The target was the baseplate wedge subunit from an unclassified Ishigurovirus, and the binder was a nanobody; residues are numbered sequentially along each chain as shown.

Target sequence: MDKVNASYIAKEILTKSNQEITKTVNTIYECITDGMIRNRKTSTTFTTNYVNDFINEISKCPESIQDSVYTSIFGKFEQNGFDIDFKKSSEDPDKKSVYTVTIPVKIIVELSKNELTNSDLV

Starting binder sequence: QVQLQESGGGLVQAGGSLRLSCVASGRTFSQNPMVWFRQAPGKERKFVAAIGTYFTRYAESVKGRFTISRDNAKNTVHLQMNSLKPEDTAVYYCHSYDFDTGKFYWGKGTQVTVSS

Computed backbone of the complex, before any changes:
Amino acid sequence: MDKVNASYIAKEILTKSNQEITKTVNTIYECITDGMIRNRKTSTTFTTNYVNDFINEISKCPESIQDSVYTSIFGKFEQNGFDIDFKKSSEDPDKKSVYTVTIPVKIIVELSKNELTNSDLV
Amino acid sequence: QVQLQESGGGLVQAGGSLRLSCVASGRTFSQNPMVWFRQAPGKERKFVAAIGTYFTRYAESVKGRFTISRDNAKNTVHLQMNSLKPEDTAVYYCHSYDFDTGKFYWGKGTQVTVSS
Repeated sequence: MDKVNASYIAKEILTKSNQEITKTVNTIYECITDGMIRNRKTSTTFTTNYVNDFINEISKCPESIQDSVYTSIFGKFEQNGFDIDFKKSSEDPDKKSVYTVTIPVKIIVELSKNELTNSDLV
Repeated sequence: QVQLQESGGGLVQAGGSLRLSCVASGRTFSQNPMVWFRQAPGKERKFVAAIGTYFTRYAESVKGRFTISRDNAKNTVHLQMNSLKPEDTAVYYCHSYDFDTGKFYWGKGTQVTVSS
């Protein structure tokens, strides 16, 4: 009985590829969010060229899986409560398209209300 | 403006070590994540390692061999490269994103050559 068959190989390739995409997306997410915290930015932008600089670890993956990194970036920010927008560039869509990441105003307002009720320290 | 200057490259035998430095000037260094990339001849620039206030990340190909660190007093980021292999041969660039201006900055690069 051979446990190393076509289905097993395909599953291993997809598992390894998705792990690499996750690592790449997490690196970008941490760079952007760390920078937002330290620079006190509630909104920032980055380009597809910035993303492309990080993709090289997934170059071994099938091309269709590599392309999912751009969707996965979008999902990563959404899952973590950010508003994220993507605007395709007419000039150079592969390098100059822009992600805009924003902390929703309702989160900022809600935290400001809590600060006002808790900020009696003198 | 941020200006980035790499140093510490050179020729080394396989299995050897090098320590790269990137000195940043201009803006507050400690507030921006710093990233090392490398580019082998005729190839795309590849991610190596990143450091922020709350995280470090490594490319899988260098994990366990390279260590990124920063010295905020000297506005310097370091890449300690151990157990070097010929496939580590590249120009190494430091890179930063300036969150105040929205601009990306690259150093001029430093050559690392690992002979077998």

Structures and outcomes alike were computed, so whether an edit strengthened, weakened or maintained binding is a prediction and not a measurement.

The first mutant carried tyrosine in place of Thr53, in the CDR2 loop. In the starting design, which was the first incumbent, Thr53 made a backbone hydrogen bond to target Asp34 and lay against target Arg38. Target binding was predicted to be enhanced, and the mutant became the incumbent. Tyr53 kept both contacts, while neighboring binder Tyr54 gained contacts with target Thr33 and Asp34. A likely reason is that the larger aromatic ring offered more surface to the arginine side chain.

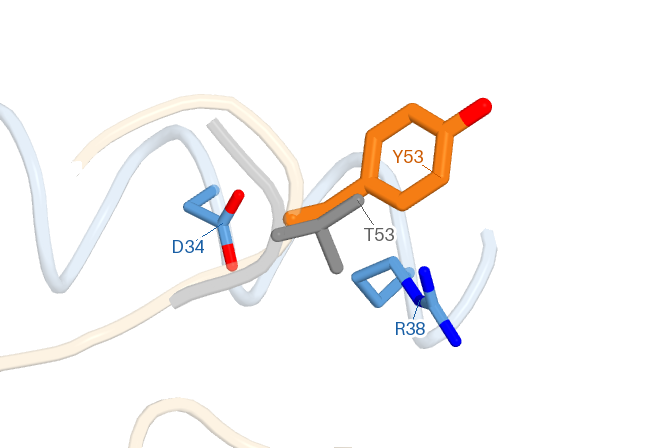
Tyrosine (orange) in place of binder Thr53 (gray), with target Asp34 and Arg38 in blue. Only one of the repeated predictions is pictured each time, with dashes for its possible hydrogen bonds; some don't hold up in repeat predictions, and the text doesn't count them.

The next mutant combined two edits: aspartate in place of Asn32 in CDR1 and tryptophan in place of Phe99 in CDR3. Asn32 had hydrogen-bonded to target Asn39, and Phe99 had sat among target Ile32, Gly35, Asn39 and Thr44. For this pair, predicted binding to the target was lower, and the incumbent stayed. Asp32 still hydrogen-bonded to Asn39, and Trp99 kept the old neighbors and added target Met36, but binder His95 lost its contact with target Tyr50. The larger indole may have fitted the pocket less well than phenylalanine, although the pairing leaves the share of each edit unknown.

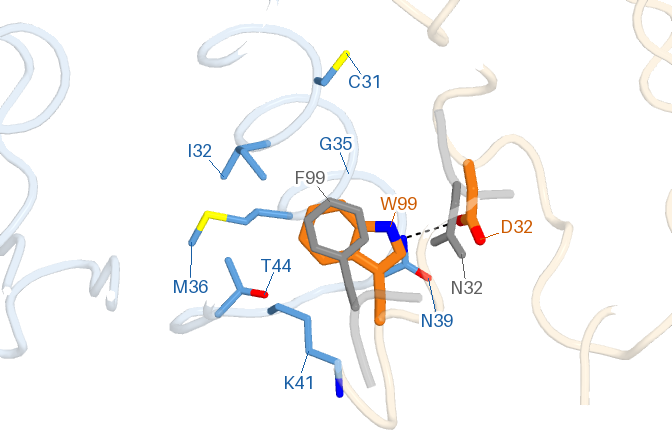
Aspartate in place of binder Asn32 and tryptophan in place of binder Phe99, near target Cys31, Ile32, Gly35, Met36, Asn39, Lys41 and Thr44.

Two loop glycines were then edited together: leucine in place of Gly52 in CDR2 and proline in place of Gly102 in CDR3. Gly52 had only a marginal contact with target Asp34, and Gly102 had no lasting contact with the target. With both swapped in, the binder was predicted to end up far weaker, and the incumbent was retained. The model placed neither new residue reliably, so there were no new contacts to read. Glycine is uniquely small and flexible, and losing it at either site could have disturbed a loop; the two effects cannot be separated.

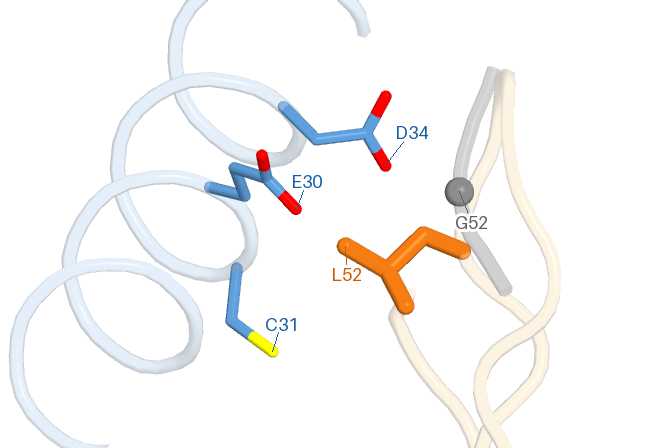
Leucine in place of binder Gly52, near target Glu30, Cys31 and Asp34.

A single edit followed in CDR2, arginine in place of Phe55. The phenylalanine had rested on the target helix against Glu30, Cys31 and Asp34. Target binding was predicted to be greatly diminished, and the incumbent was unchanged. No trustworthy placement of Arg55 emerged. Two of the three target residues here are acidic, so a positive charge might have been expected to suit them; the result suggests that the nonpolar aromatic surface of Phe55 mattered more than charge attraction.

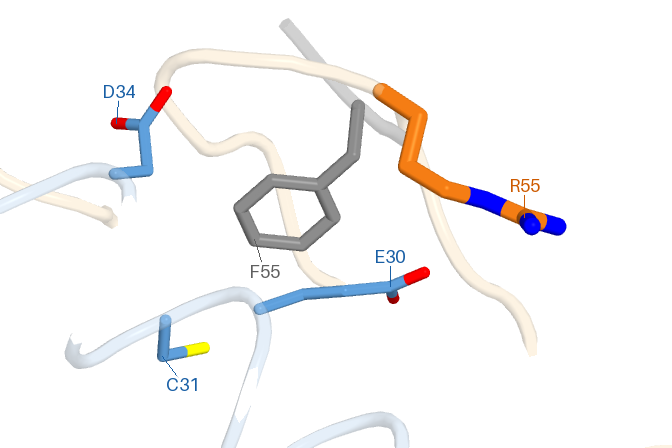
Arginine in place of binder Phe55, laid onto the earlier design's pose, with target Glu30, Cys31 and Asp34.

The next mutant paired asparagine in place of Gln31 in CDR1 with tyrosine in place of Phe104 in CDR3. Gln31 had lain against target Arg38, and Phe104 against target Asn49. For this pair, predicted binding to the target was higher, and the mutant became the incumbent. Asn31 still touched Arg38 and now hydrogen-bonded to it, with a backbone hydrogen bond to target Asn39 as well. Tyr104 hydrogen-bonded to target Thr47 and met the ring of target Tyr50, while Tyr54 lost its contacts with Thr33 and Asp34. The tyrosine hydroxyl probably helped by adding polar contact to an aromatic one, but the gain belongs to the pair.

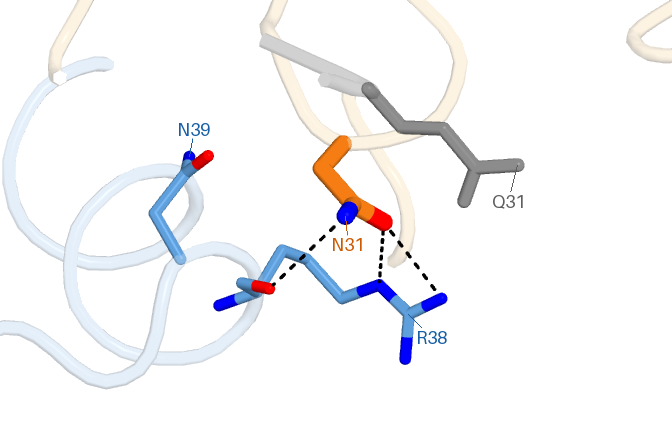
Asparagine in place of binder Gln31, near target Arg38 and Asn39.

Isoleucine in place of Phe29 in CDR1 and phenylalanine in place of Tyr97 in CDR3 came next. Phe29 had no lasting contact with the target, whereas Tyr97 hydrogen-bonded to the backbone of target Thr45 and lay against target Tyr50. With these swapped in, the binder was predicted to end up stronger, and it became the incumbent. Phe97 gave up the hydrogen bond but touched target Phe46 as well as Tyr50. Framework residue Glu44 of the binder also gained contacts with target Ile58 and Ser59. A fully nonpolar ring plausibly suited the aromatic pair of Phe46 and Tyr50, though the part played by Ile29 is unknown.

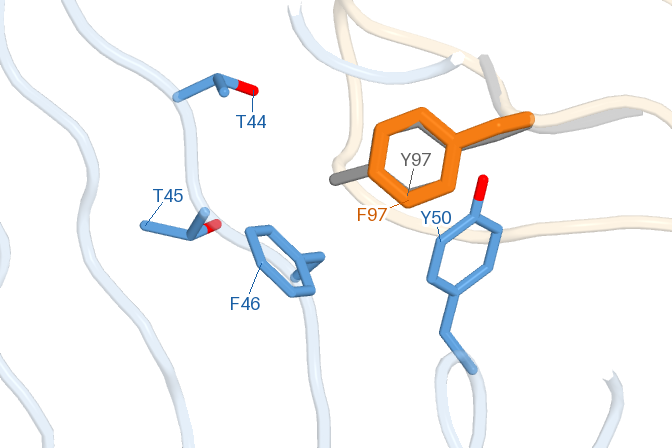
Phenylalanine in place of binder Tyr97, near target Thr44, Thr45, Phe46 and Tyr50.

The following mutant had aspartate in place of Pro33, a CDR1 residue that had sat against target Cys31, Asp34 and Gly35. Target binding was predicted to be greatly diminished, and the incumbent held. Asp33 formed a salt bridge with target Arg38 but also came close to target Asp34, which carries the same negative charge. The contact between binder His95 and target Phe54 disappeared too. Repulsion between the two aspartates, with the loss of proline's nonpolar surface, probably outweighed the new salt bridge.

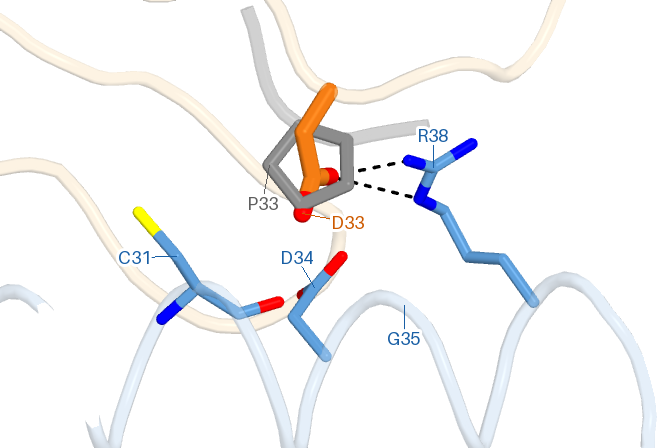
Aspartate in place of binder Pro33, near target Cys31, Asp34, Gly35 and Arg38.

Two adjacent CDR2 residues were edited next, with lysine in place of Tyr54 and lysine in place of Phe55. Tyr54 had made a backbone hydrogen bond to target Asp34 and touched target Ile37; Phe55 had covered target Glu30, Cys31 and Asp34. For this double edit, predicted binding to the target was far lower, and the incumbent remained. The model could not settle either lysine. The likely cost was the removal of two aromatic rings at once, which the nearby acidic residues did not make good.

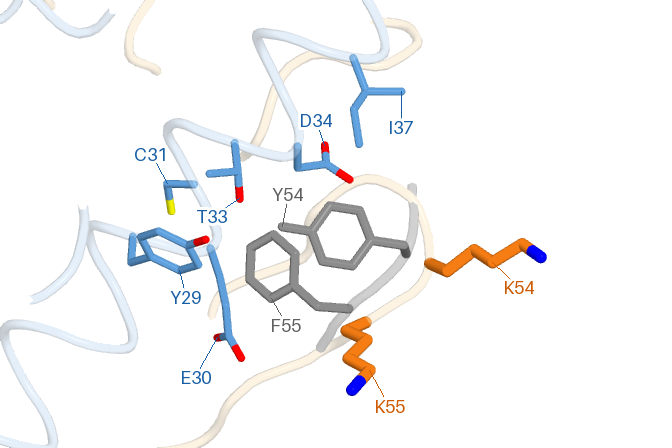
Lysine in place of binder Tyr54 and of binder Phe55, laid onto the earlier design's pose, with target Tyr29, Glu30, Cys31, Thr33, Asp34 and Ile37.

Leucine in place of Gly52 was then tested with valine in place of Tyr104. Gly52 grazed target Asp34 in CDR2, while Tyr104 in CDR3 hydrogen-bonded to the backbone of target Asn49 and lay against Asn49 and Tyr50. With both swapped in, the binder was predicted to end up much weaker, and the incumbent was kept. Neither new side chain was placed with confidence. Valine has no ring and no hydroxyl, so it could not have reproduced the contacts of Tyr104, but Leu52 may have contributed as much to the result.

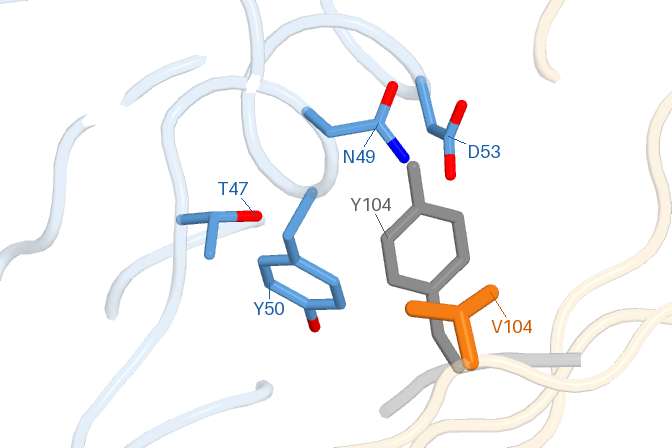
Valine in place of binder Tyr104, near target Thr47, Asn49, Tyr50 and Asp53.

The next mutant put isoleucine in place of Tyr53 and leucine in place of Phe55, both in CDR2. Tyr53 had made a backbone hydrogen bond to target Asp34 and rested on target Arg38, and Phe55 had met target Glu30, Cys31 and Asp34. Target binding was predicted to be greatly diminished, and the incumbent stood. The positions of the new residues were too uncertain to interpret. Both replacements were nonpolar, so greasiness alone appeared insufficient here, and the missing aromatic rings are the plainest candidate.

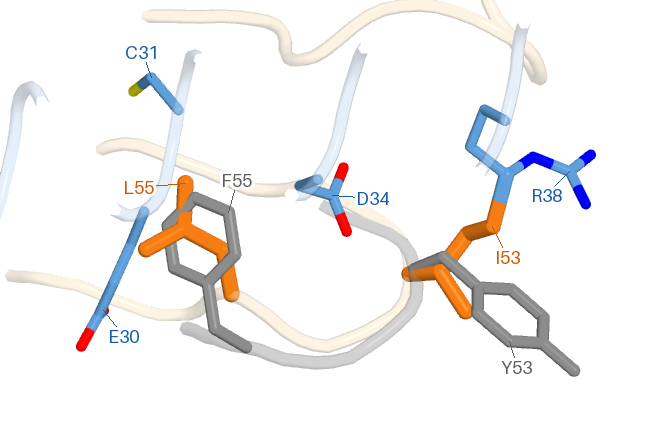
Isoleucine in place of binder Tyr53 and leucine in place of binder Phe55, near target Glu30, Cys31, Asp34 and Arg38.

Two CDR3 edits followed: leucine in place of Phe99, which had been surrounded by target Ile32, Gly35, Asn39 and Thr44, and phenylalanine in place of Tyr104, which had hydrogen-bonded to the Asn49 backbone and touched Asn49 and Tyr50. For this pair, predicted binding to the target was far lower, and the incumbent was retained. Leu99 reached Gly35, Met36 and Thr44 but no longer Ile32 or Asn39. Phe104 kept only faint contact with Asn49, Tyr50 and Asp53. The smaller, non-aromatic leucine and the lost tyrosine hydroxyl could each have contributed.

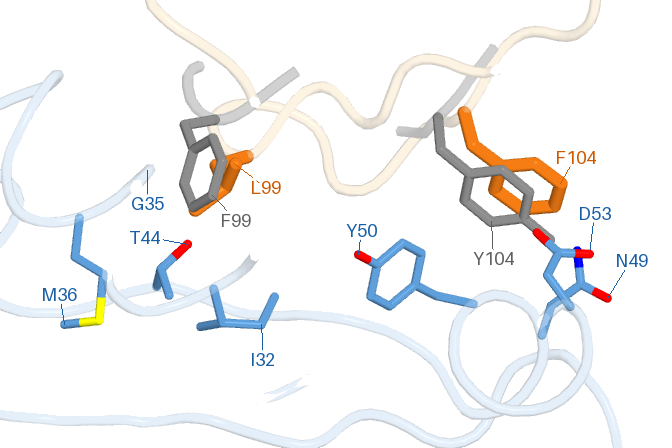
Leucine in place of binder Phe99 and phenylalanine in place of binder Tyr104, near target Ile32, Gly35, Met36, Thr44, Asn49, Tyr50 and Asp53.

At the CDR1 position next to Arg38, the following edit was tryptophan in place of Asn31. The asparagine had touched target Arg38 and made a backbone hydrogen bond to target Asn39. With tryptophan swapped in, the binder was predicted to end up weaker, and the incumbent did not change. Trp31 still lay against Arg38, but the backbone bond to Asn39 was gone, as were the contacts of binder Glu44 with target Glu57, Ile58 and Ser59. Binder Glu60 did gain a salt bridge with target Lys23. The bulk of the indole probably fitted this site poorly.

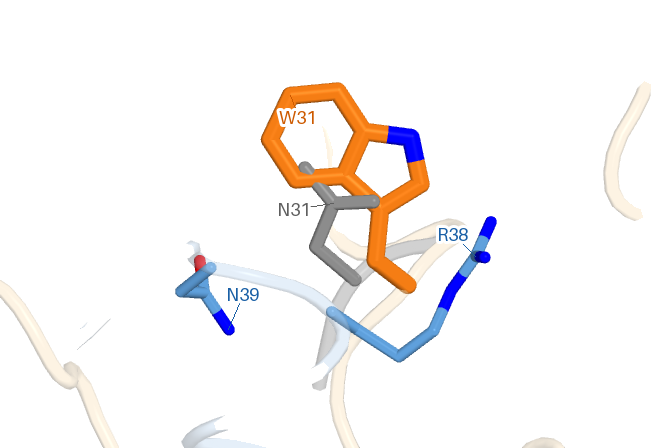
Tryptophan in place of binder Asn31, near target Arg38 and Asn39.

The next mutant combined threonine in place of Tyr54 in CDR2 with arginine in place of Asp100 in CDR3. Tyr54 had made a backbone hydrogen bond to target Asp34 and touched target Ile37, and Asp100 had formed a salt bridge with target Lys41. Target binding was predicted to be greatly diminished, and the incumbent held its place. Thr54 kept the backbone bond and added a side-chain hydrogen bond to Asp34, but lost Ile37; Arg100 had no lasting contact with the target. Placing a positive charge where Lys41 had been paired with a negative one was probably unfavorable, though the threonine may share the blame.

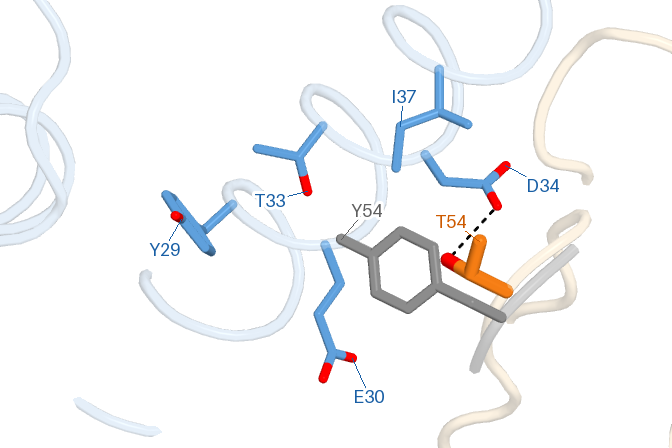
Threonine in place of binder Tyr54, near target Tyr29, Glu30, Thr33, Asp34 and Ile37.

Aspartate in place of Asn31 was then tested alone, against the same contacts with target Arg38 and Asn39. For this edit, predicted binding to the target was lower, and the incumbent stayed. Asp31 formed a salt bridge with Arg38 and kept the backbone bond to Asn39, which would seem favorable. Elsewhere, binder Lys46 lost its contact with target Glu57, and His95 its contact with Phe54. The local contacts do not explain the decline.

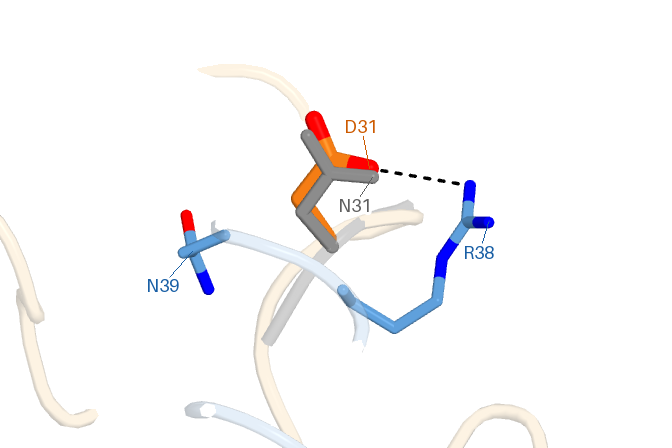
Aspartate in place of binder Asn31, near target Arg38 and Asn39.

Tyrosine in place of Asn32 came next, at the CDR1 residue whose side chain had hydrogen-bonded to target Asn39. With tyrosine swapped in, the binder was predicted to end up far weaker, and the incumbent was unchanged. Tyr32 had only slight contact with Asn39, and nearby binder residues Pro33 and Val35 lost their contacts with target Gly35 and Phe54. The larger side chain probably crowded a site that suited a compact polar residue.

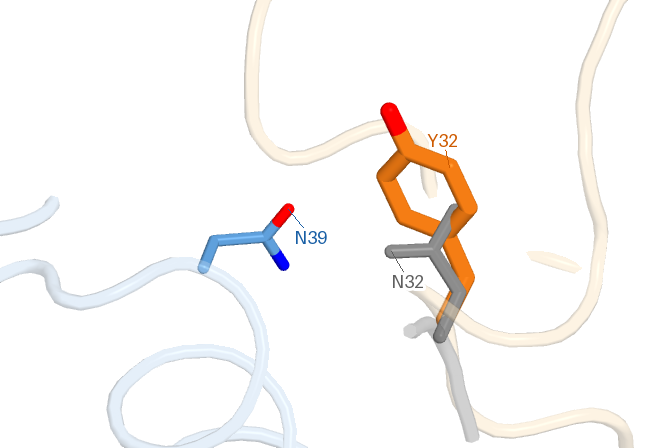
Tyrosine in place of binder Asn32, near target Asn39.

The following mutant joined glycine in place of Arg57 in CDR2 to isoleucine in place of His95 in CDR3. Arg57 had formed a salt bridge with target Glu30 and lain along target Thr27, while His95 had touched target Tyr50 and Phe54. Target binding was predicted to be greatly diminished, and the incumbent remained. Neither new residue held a lasting contact with the target, and Glu44 lost its contacts with Glu57, Ile58 and Ser59. Glycine has no side chain with which to answer the charge of Glu30, a probable part of the loss, but the contribution of His95 was not isolated.

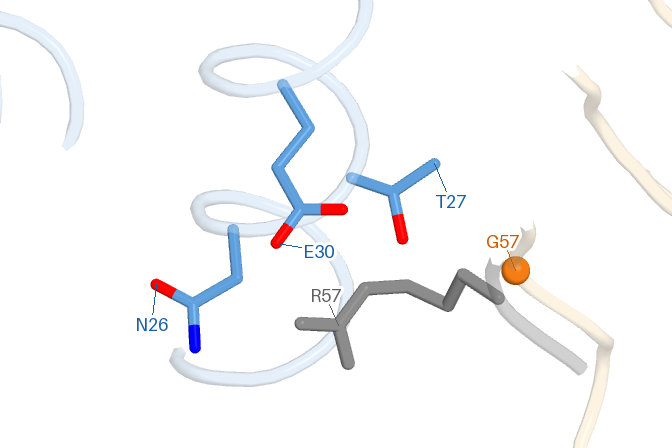
Glycine in place of binder Arg57, near target Asn26, Thr27 and Glu30.

The last mutant carried serine in place of Asn31 in CDR1 and glycine in place of Tyr54 in CDR2. Asn31 had touched target Arg38 and bonded through its backbone to Asn39; Tyr54 had bonded through its backbone to Asp34 and touched Ile37. For this pair, predicted binding to the target was lower, and the incumbent was kept. Both backbone hydrogen bonds survived, but the side-chain contacts with Arg38 and Ile37 did not. The shortened side chains probably left too little surface against the target, with the share of each unresolved.

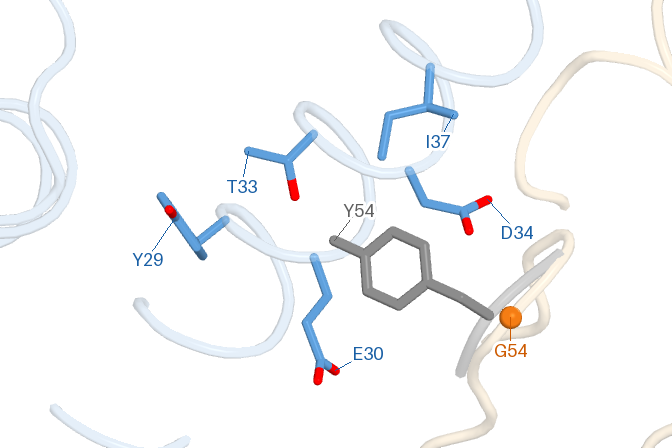
Glycine in place of binder Tyr54, near target Tyr29, Glu30, Thr33, Asp34 and Ile37.

The overall best was therefore the mutant with isoleucine at 29, asparagine at 31, tyrosine at 53, phenylalanine at 97 and tyrosine at 104. It was predicted to bind far better than the starting design.

Final binder sequence: QVQLQESGGGLVQAGGSLRLSCVASGRTISNNPMVWFRQAPGKERKFVAAIGYYFTRYAESVKGRFTISRDNAKNTVHLQMNSLKPEDTAVYYCHSFDFDTGKYYWGKGTQVTVSS

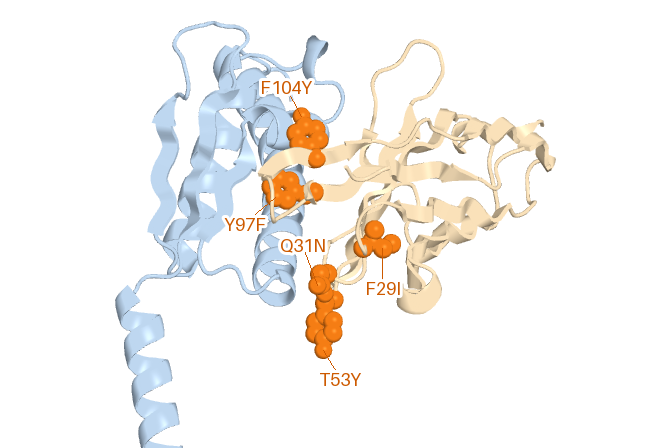
The whole final complex, with the target pale blue, the binder pale orange and the side chains that differ from the start shown as orange spheres.

Taken together, the predictions favored a binder that lays aromatic side chains over the target's helical surface and places a few polar or charged groups precisely. In CDR2, phenylalanine at 55 appeared central, against Glu30, Cys31 and Asp34: arginine alone was predicted to be very costly, and lysine and leucine fared no better in pairs. Tyrosine at 53 was favored over threonine beside Arg38. Tyrosine at 54 and arginine at 57, the latter facing Glu30, also looked worth keeping, and so did glycine at 52, though these were tested only alongside other edits.

In CDR1, position 31 favored asparagine, with tryptophan and aspartate both predicted to be worse. Position 32 favored asparagine over bulky tyrosine, and position 33 favored proline, since an acid there faced Asp34. In CDR3, phenylalanine at 97 and 99 and tyrosine at 104 were favored beside Phe46, Ile32 and Tyr50, and aspartate at 100 matched Lys41; the evidence for all four came from paired edits. The predictions advise against adding negative charge near Asp34, exchanging the CDR2 aromatics for lysine or aliphatic residues, and assuming that a new salt bridge will pay for lost contacts elsewhere.